Fitting a nanobody to a PilZ domain-containing protein

The nanobody covers a stretch of beta strands and adjoining loops, with the edge of a helix, on a PilZ domain-containing protein from Bacillaceae. This surface mixes hydrophobic side chains with charged residues and exposed backbone. All structures and binding outcomes here are computed predictions, and none comes from an experiment.

Target sequence: MYYKRNESYRFVFHQPVAGKLTRSETYSKVTTDVEVLDVSNQGAKLFCPNTVNLKKHTNIFLSFRLNTALFQAAGVIVWIKKYPRSCELGVHLNTDEEYKESMTRELKQIAKKATKNK

Starting nanobody: QVQLQESGGGLVQAGGSLRLSCAASGRTSSIAAMGWFRKAPGKEREFVAAIDLFGGDTYYADSVKGRFAFSRDNAKNTVYLQMNSLKPEDTAVYYCVAGRLLFLDSVRAESYDYWGQGTQVTVSS

Predicted starting complex, target first:
């Protein structure tokens, strides 16, 4: 992912957000449960709790909810960090203005809730 | 959901040109590919062209390669199909399509999740 430091931010969730990661194989779609660890305007960091055969530059579709709002984006894997029984993924997402506006709105709400619960 | 709206169809003489447009609206962040299929009377729907929205790679059916060109307007969520050197056998209803994922077999209709209503292209002799 390529972004300017001052124009992008990364929101790290106190509790990871459940999501679904879908990719194509030759004749089928494969969906894997993931956790969204952080998000930005153009990307996300994901945790995959099972070992899966994923590689850089794979096109993916990510789906998750923040509060009640559904977020869906096509994207591409830009890096993978493998662990013995899991992996972390960095993805670059196709985002439009509605996605960005909704994301900002929902992250603001989540930040307020986190402050109050402390 | 993504909605696709085609435009630019019409009647043209053989050897002529048309430019089809397809505007995507709704959750356009959810698409990775756009393309065109066509259906002529008495024939199965067939793949015409597709574009990878991430890499910009384009794919064409052999019957249109060299005559049709795909392009897009990034600012407007719109793709275009420039159709040159049109032939009577290009007569069909042209459907804009979009998919959430790139399939290895982009010529299959089931690779695409969203379909427009279609626009008629008629090429007269």
């Amino acid at each position: 992912m390529y972004y300017k430091r001052n124009e992008s931010y990364r929101f790290v969730f106190h509790q990871p957000v459940a999501g679904k990661l879908t990719r194509s194989e030759t004749y089928s779609k494969v969906t894997t449960d993931v956790e969204v660890l952080d998000v930005s305007n153009q990307g996300a960091k994901l945790f995959c709790p099972n070992t899966v055969n994923l590689k850089k530059h794979t096109n993916i579709f990510l789906s998750f909810r923040l509060n009640t709002a559904l977020f869906q984006a096509a994207g591409v894997i830009v890096w993978i960090k493998k662990y013995p029984r899991s992996c972390e993924l960095g993805v670059h997402l196709n985002t439009d203005e509605e996605y960005k506006e909704s994301m900002t709105r929902e992250l603001k709400q989540i930040a307020k809730k986190a402050t109050k619960n402390k | 959901q993504v909605q696709l709206q085609e435009s630019g169809g019409g009647l043209v003489q053989a050897g002529g040109s048309l430019r089809l447009s397809c505007a995507a609206s709704g959750r356009t962040s959810s698409i990775a590919a756009m393309g065109w299929f066509r259906k002529a009377p008495g024939k199965e729907r067939e793949f015409v062209a597709a574009i990878d929205l991430f890499g910009g790679d384009t794919y064409y059916a052999d019957s249109v390669k060299g005559r049709f060109a795909f392009s897009r307007d990034n600012a407007k969520n719109t793709v275009y199909l420039q159709m040159n050197s049109l032939k009577p056998e290009d007569t069909a209803v042209y459907y804009c399509v979009a998919g959430r994922l790139l399939f290895l077999d982009s010529v299959r209709a089931e690779s695409y999740d969203y379909w427009g209503q279609g626009t008629q292209v008629t090429v007269s002799s």

Numbering runs sequentially along each chain and follows no antibody scheme. Each design mutates the binder in its loops CDR1, CDR2 or CDR3 and is compared with the baseline, the best design so far.

The first design, p.Ser30Leu in CDR1, ranks far higher and becomes the baseline. Both serine and leucine lie against target Phe61 and Gln72, but leucine probably covers the aromatic ring with more nonpolar surface. Nearby hydrogen bonds rearrange, and binder Arg27 gains a salt bridge to target Asp96.

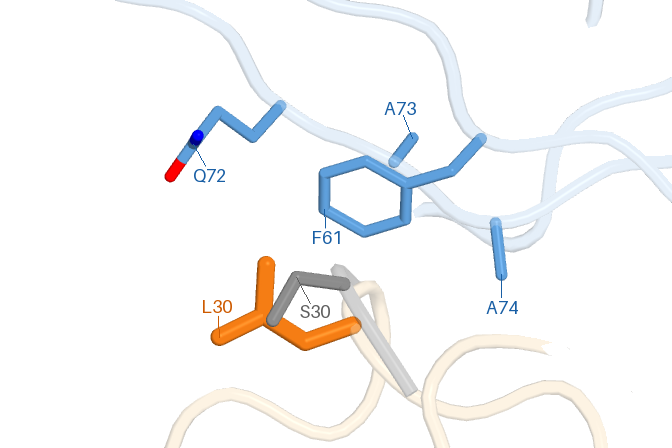
The p.Ser30Leu site, with the old side chain gray, the new one orange, and target residues including Phe61 and Gln72 blue. In every panel, a dashed line is a polar contact in that particular model; the text counts only contacts that most of the models share.

The CDR1 pair p.Gly26His/p.Ile31Leu ranks far lower. In the baseline, Gly26 grazes target Asp96 and the backbone of Ile31 hydrogen-bonds to target Asn94. The variant cannot be placed reliably, so its contacts cannot show which mutation is responsible.

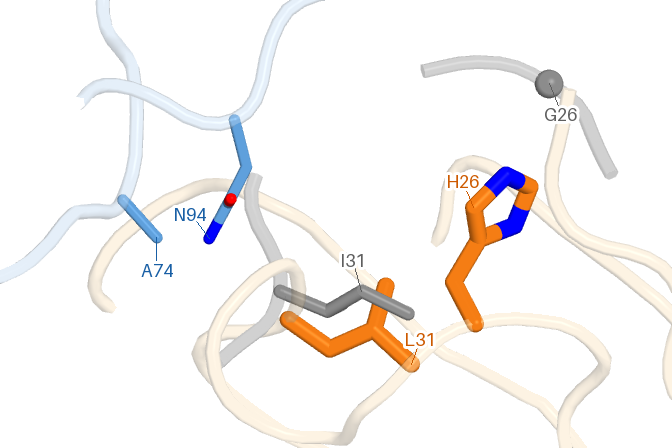
The p.Gly26His/p.Ile31Leu sites with target Ala74 and Asn94.

In CDR3, p.Leu101Phe is predicted to be very damaging. Leucine nestles among target Thr22, Arg23, Lys29 and Ile60, and phenylalanine keeps these partners while adding Phe61. The contacts do not explain the decline, though a rigid ring may fit this site less comfortably than a branched chain.

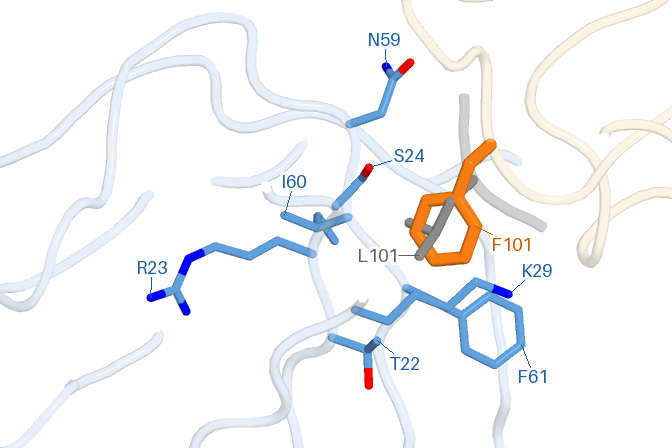
The p.Leu101Phe site amid target Thr22, Arg23, Lys29, Ile60 and Phe61.

With p.Asp113Trp, also in CDR3, the design ranks far worse. The aspartate only brushes target Lys29, and the tryptophan variant has no dependable binding orientation. Losing a negative charge near the lysine may matter, or the bulky ring may disturb the loop.

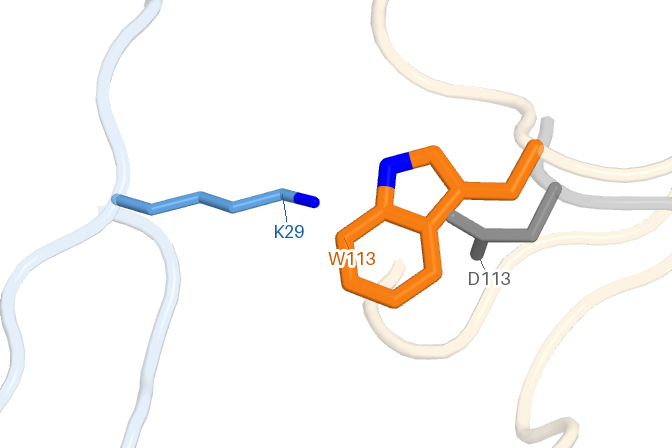
The p.Asp113Trp site with target Lys29.

The CDR3 mutation p.Arg100Tyr ranks much lower. Arginine rests on target Phe61; tyrosine does too, and also packs against and hydrogen-bonds to target Lys29. These apparent gains leave the loss unexplained, a reminder that an extra hydrogen bond need not improve a design.

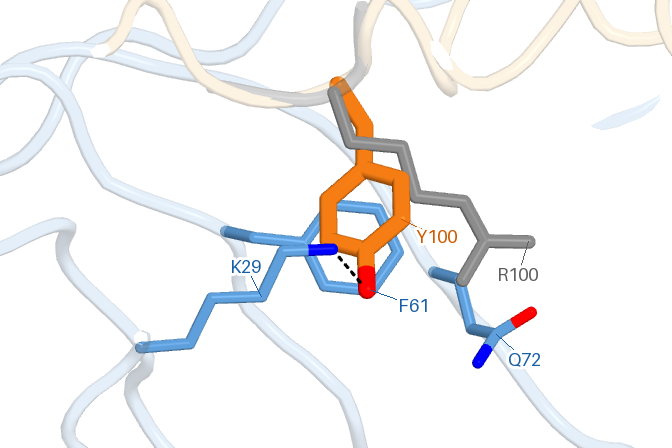
The p.Arg100Tyr site with target Lys29, Phe61 and Gln72.

In CDR2, p.Phe54Leu ranks lower. Phenylalanine spreads across target Ala74, Gly75, Val76, His92 and Asn94, whereas leucine reaches only Gly75 and Asn94. Glycine leaves a strand's surface open, and a broad, flat ring plausibly covers that space better.

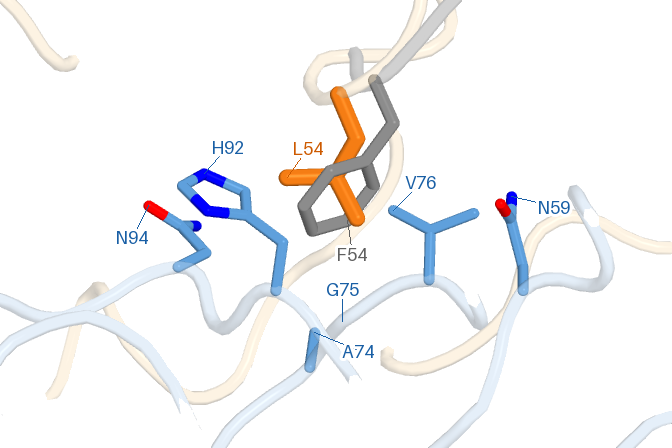
The p.Phe54Leu site with target Ala74, Gly75, Val76, His92 and Asn94.

Together, p.Ser29Gly/p.Phe103Asn are predicted to be advantageous, and both enter the baseline. In CDR1, Gly29 gives up serine's side-chain hydrogen bond to target Asp96 but retains its backbone bonds to Ala74 and Asp96. In CDR3, Phe103 lies against target Ser24, Tyr27, Ser28 and Lys29, while its replacement merely skims Ser24 and Thr26. Binder Arg27 gains a hydrogen bond to the backbone of target Gln72. Glycine may help CDR1 settle against the strand, but neither mutation can be credited separately.

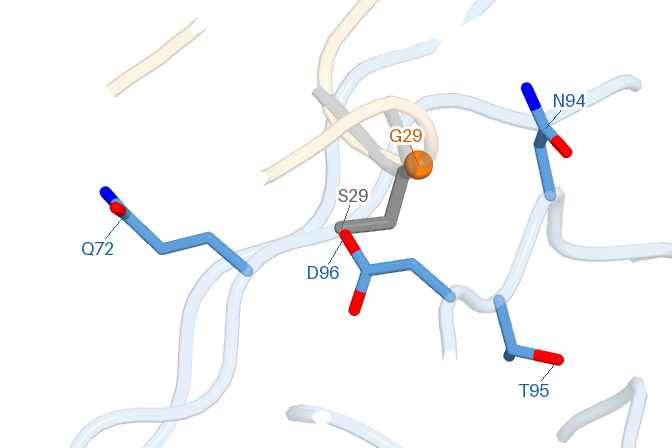
The p.Ser29Gly site with target Gln72, Asn94, Thr95 and Asp96.

The design carrying p.Asp52Leu/p.Asn103Asp ranks worse. Binder position 52, in CDR2, stays at the fringe of target Asn59, and position 103 exchanges faint contact with target Ser24 and Thr26 for faint contact with Ser24 and Lys29. Binder Arg27 loses its bond to target Gln72, while CDR3 gains contacts elsewhere. These mixed changes identify no clear cause.

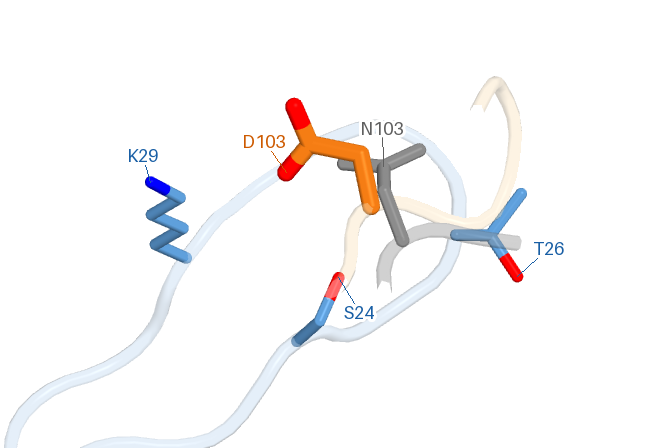
The p.Asn103Asp site with target Ser24, Thr26 and Lys29.

On its own, p.Gly29Gln ranks far lower. Glycine's backbone bonds to target Ala74 and Asp96, but with glutamine no trustworthy complex emerges. Since both glycine and serine support these bonds, a longer side chain probably crowds the close approach of the two chains.

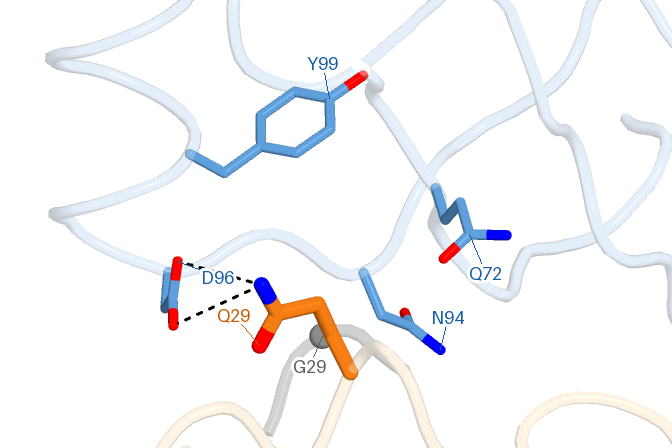
The p.Gly29Gln site with target Gln72, Asn94, Asp96 and Tyr99.

The CDR3 mutation p.Arg108Gln is predicted to be tolerated, ranking about level with the baseline, which stays unchanged. Arginine has only a glancing contact with target Tyr27 and glutamine has no lasting partner, so this position seems peripheral.

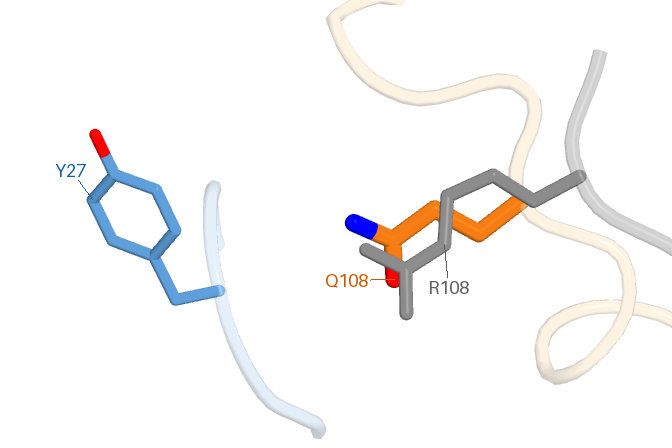
The p.Arg108Gln site with target Tyr27.

With p.Asp52Asn/p.Ser111Asp, the design ranks higher and becomes the baseline. Where Asp52 scarcely reaches target Asn59, Asn52 forms a hydrogen bond, perhaps because an amide can donate as well as accept. Binder position 111, in CDR3, makes no persistent target contact before or after, and Arg27 loses its bond to target Gln72. The new bond is a plausible source of the gain, but an indirect effect of Asp111 cannot be excluded.

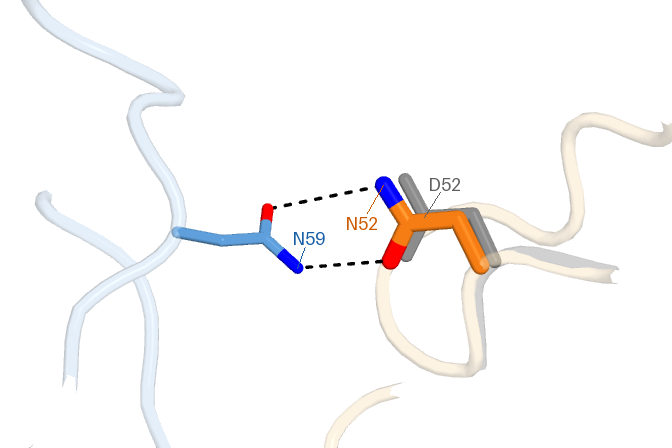
The p.Asp52Asn site with target Asn59.

The combination p.Ile31Arg/p.Leu101Arg is predicted to be severely damaging. In the baseline, the Ile31 backbone bonds to target Asn94, and Leu101 sits among target Thr22, Arg23, Lys29, Ile60 and Phe61. The variant's placement is uncertain. Arginine at 101 would bring positive charge into a partly hydrophobic site already flanked by basic residues, although either mutation could contribute.

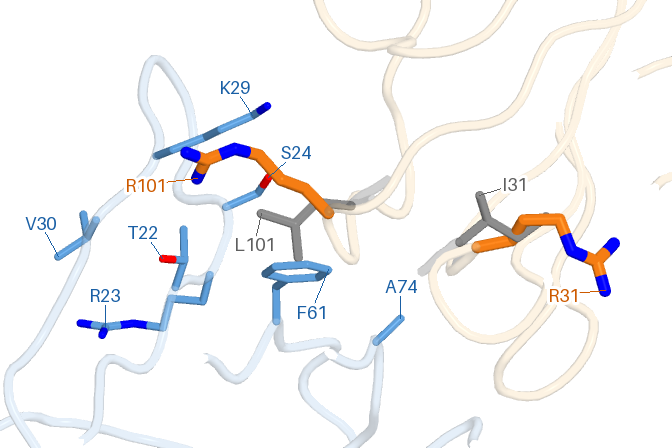
The p.Ile31Arg/p.Leu101Arg variant laid onto the baseline pose, with target Arg23, Lys29, Phe61 and Ala74.

Pairing p.Leu30Ile/p.Phe54Val gives a design that ranks far worse. Leu30 normally meets target Phe61 and Gln72, and Phe54 covers the patch around target Gly75, but this variant finds no convincing orientation. Both replacements branch close to the backbone and valine has little reach, suggesting that hydrophobicity without the appropriate shape is insufficient.

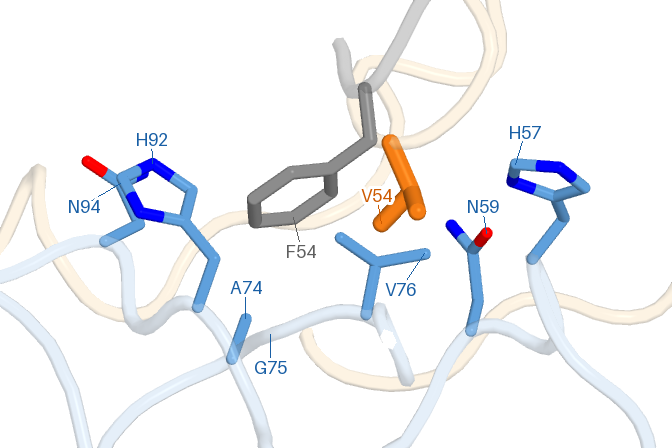
The p.Phe54Val site, with the variant laid onto the baseline pose near target Gly75, Val76 and His92.

The p.Thr28His/p.Phe54His design ranks much lower. In CDR1, the backbone of Thr28 hydrogen-bonds to target Asn94 and Asp96, whereas His28 simply leans on Asp96. His54 retains target Gly75 and Val76 but loses Ala74, His92 and Asn94, and binder Arg27 loses a salt bridge to target Glu98. Both the altered CDR1 and the smaller, more polar ring may carry a cost.

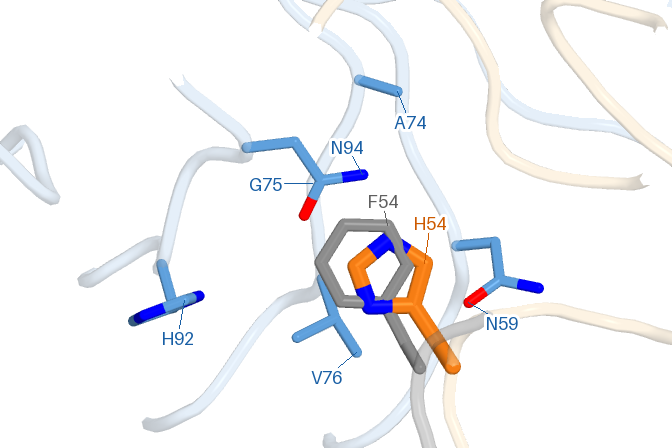
The p.Phe54His site with target Ala74, Gly75, Val76, His92 and Asn94.

Combined on the current baseline, p.Phe54Leu/p.Leu101Phe rank lower. Leu54 again reaches only target Gly75 and Asn94, while Phe101 trades target Ile60 for Ser24. Each mutation also ranks lower alone, so the aromatic and aliphatic side chains appear not to be interchangeable between these sites.

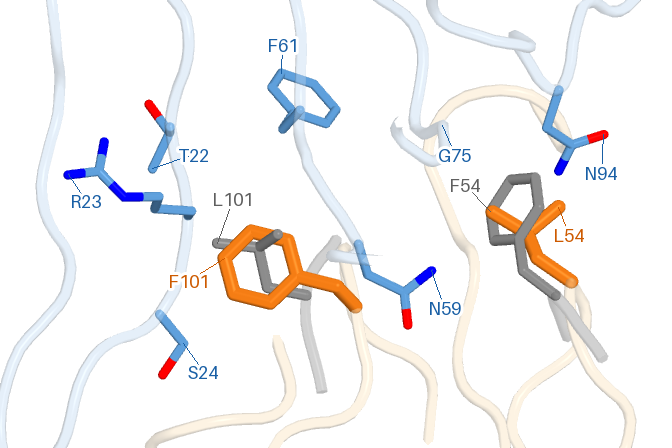
The p.Phe54Leu/p.Leu101Phe sites with target Thr22, Ser24, Phe61, Gly75 and Asn94.

Alone, p.Ile31Leu ranks about the same as the baseline and is not carried forward. The hydrogen bond to target Asn94 survives, as is reasonable for a bond made by the backbone. This points toward p.Gly26His as the harmful member of the earlier pair, although the baseline has since changed.

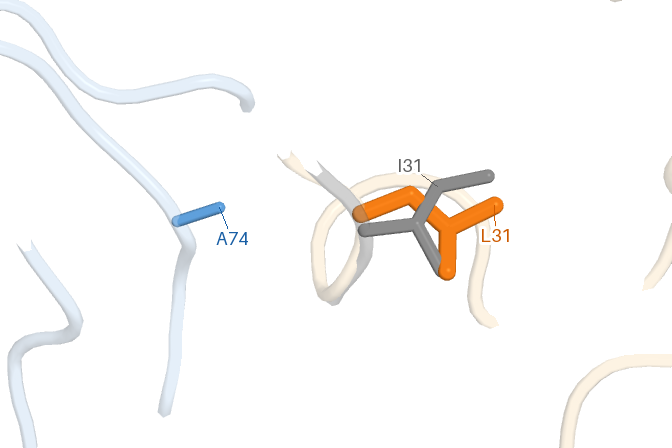
The p.Ile31Leu site with target Ala74.

In CDR1, p.Arg27Phe/p.Leu30Gln is predicted to be strongly damaging. Arg27 forms salt bridges with target Asp96 and Glu98, whereas phenylalanine only rests against Glu98. Gln30 still meets target Phe61 and Gln72 but brings a polar amide to the ring, and binder Asn52 loses its bond to target Asn59. Lost charge pairing and poorer hydrophobic cover may both contribute.

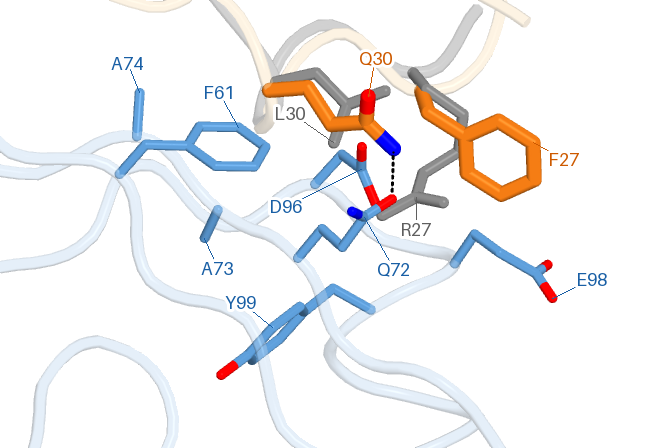
The p.Arg27Phe/p.Leu30Gln sites with target Phe61, Gln72, Asp96 and Glu98.

The best design overall carries p.Ser29Gly/p.Ser30Leu/p.Asp52Asn/p.Phe103Asn/p.Ser111Asp. It ranks far higher than the starting nanobody, and its interface is predicted with confidence.

Its sequence: QVQLQESGGGLVQAGGSLRLSCAASGRTGLIAAMGWFRKAPGKEREFVAAINLFGGDTYYADSVKGRFAFSRDNAKNTVYLQMNSLKPEDTAVYYCVAGRLLNLDSVRAEDYDYWGQGTQVTVSS

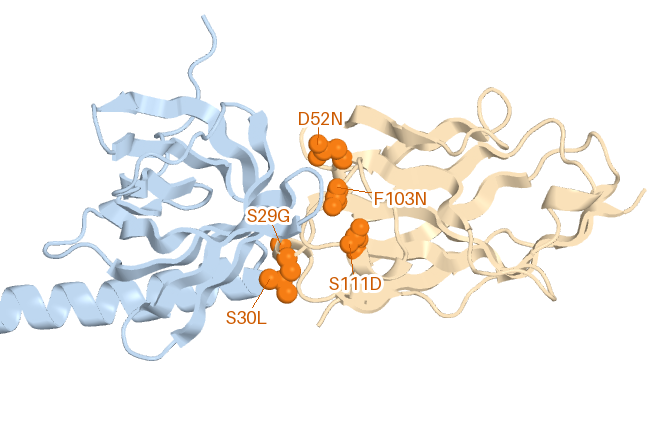
The whole complex, with the target pale blue, the binder pale orange, and side chains that differ from the start as orange spheres.

Against this target, the predictions favor three hydrophobic binder residues of particular shapes: Leu30 against target Phe61 and Gln72, Phe54 across the patch around target Gly75, and Leu101 among target Thr22, Arg23, Lys29, Ile60 and Phe61. Of the retained mutations, only p.Ser30Leu has a benefit shown in isolation. Binder Arg100, which also rests on target Phe61, is preferred to tyrosine.

Around these anchors, the favored binder uses the backbone of residues 28, 29 and 31 to hydrogen-bond with target Ala74, Asn94 and Asp96, and keeps position 29 small. It offers Arg27 to the acidic target pair Asp96 and Glu98, and Asn52 to target Asn59, though the evidence for these, as for binder Asn103 and Asp111, comes from paired mutations. Leucine at 31 and glutamine at 108 are tolerated. The predictions argue against a long side chain at 29, a smaller one at 54, phenylalanine and probably arginine at 101, tryptophan at 113, and probably histidine at 26.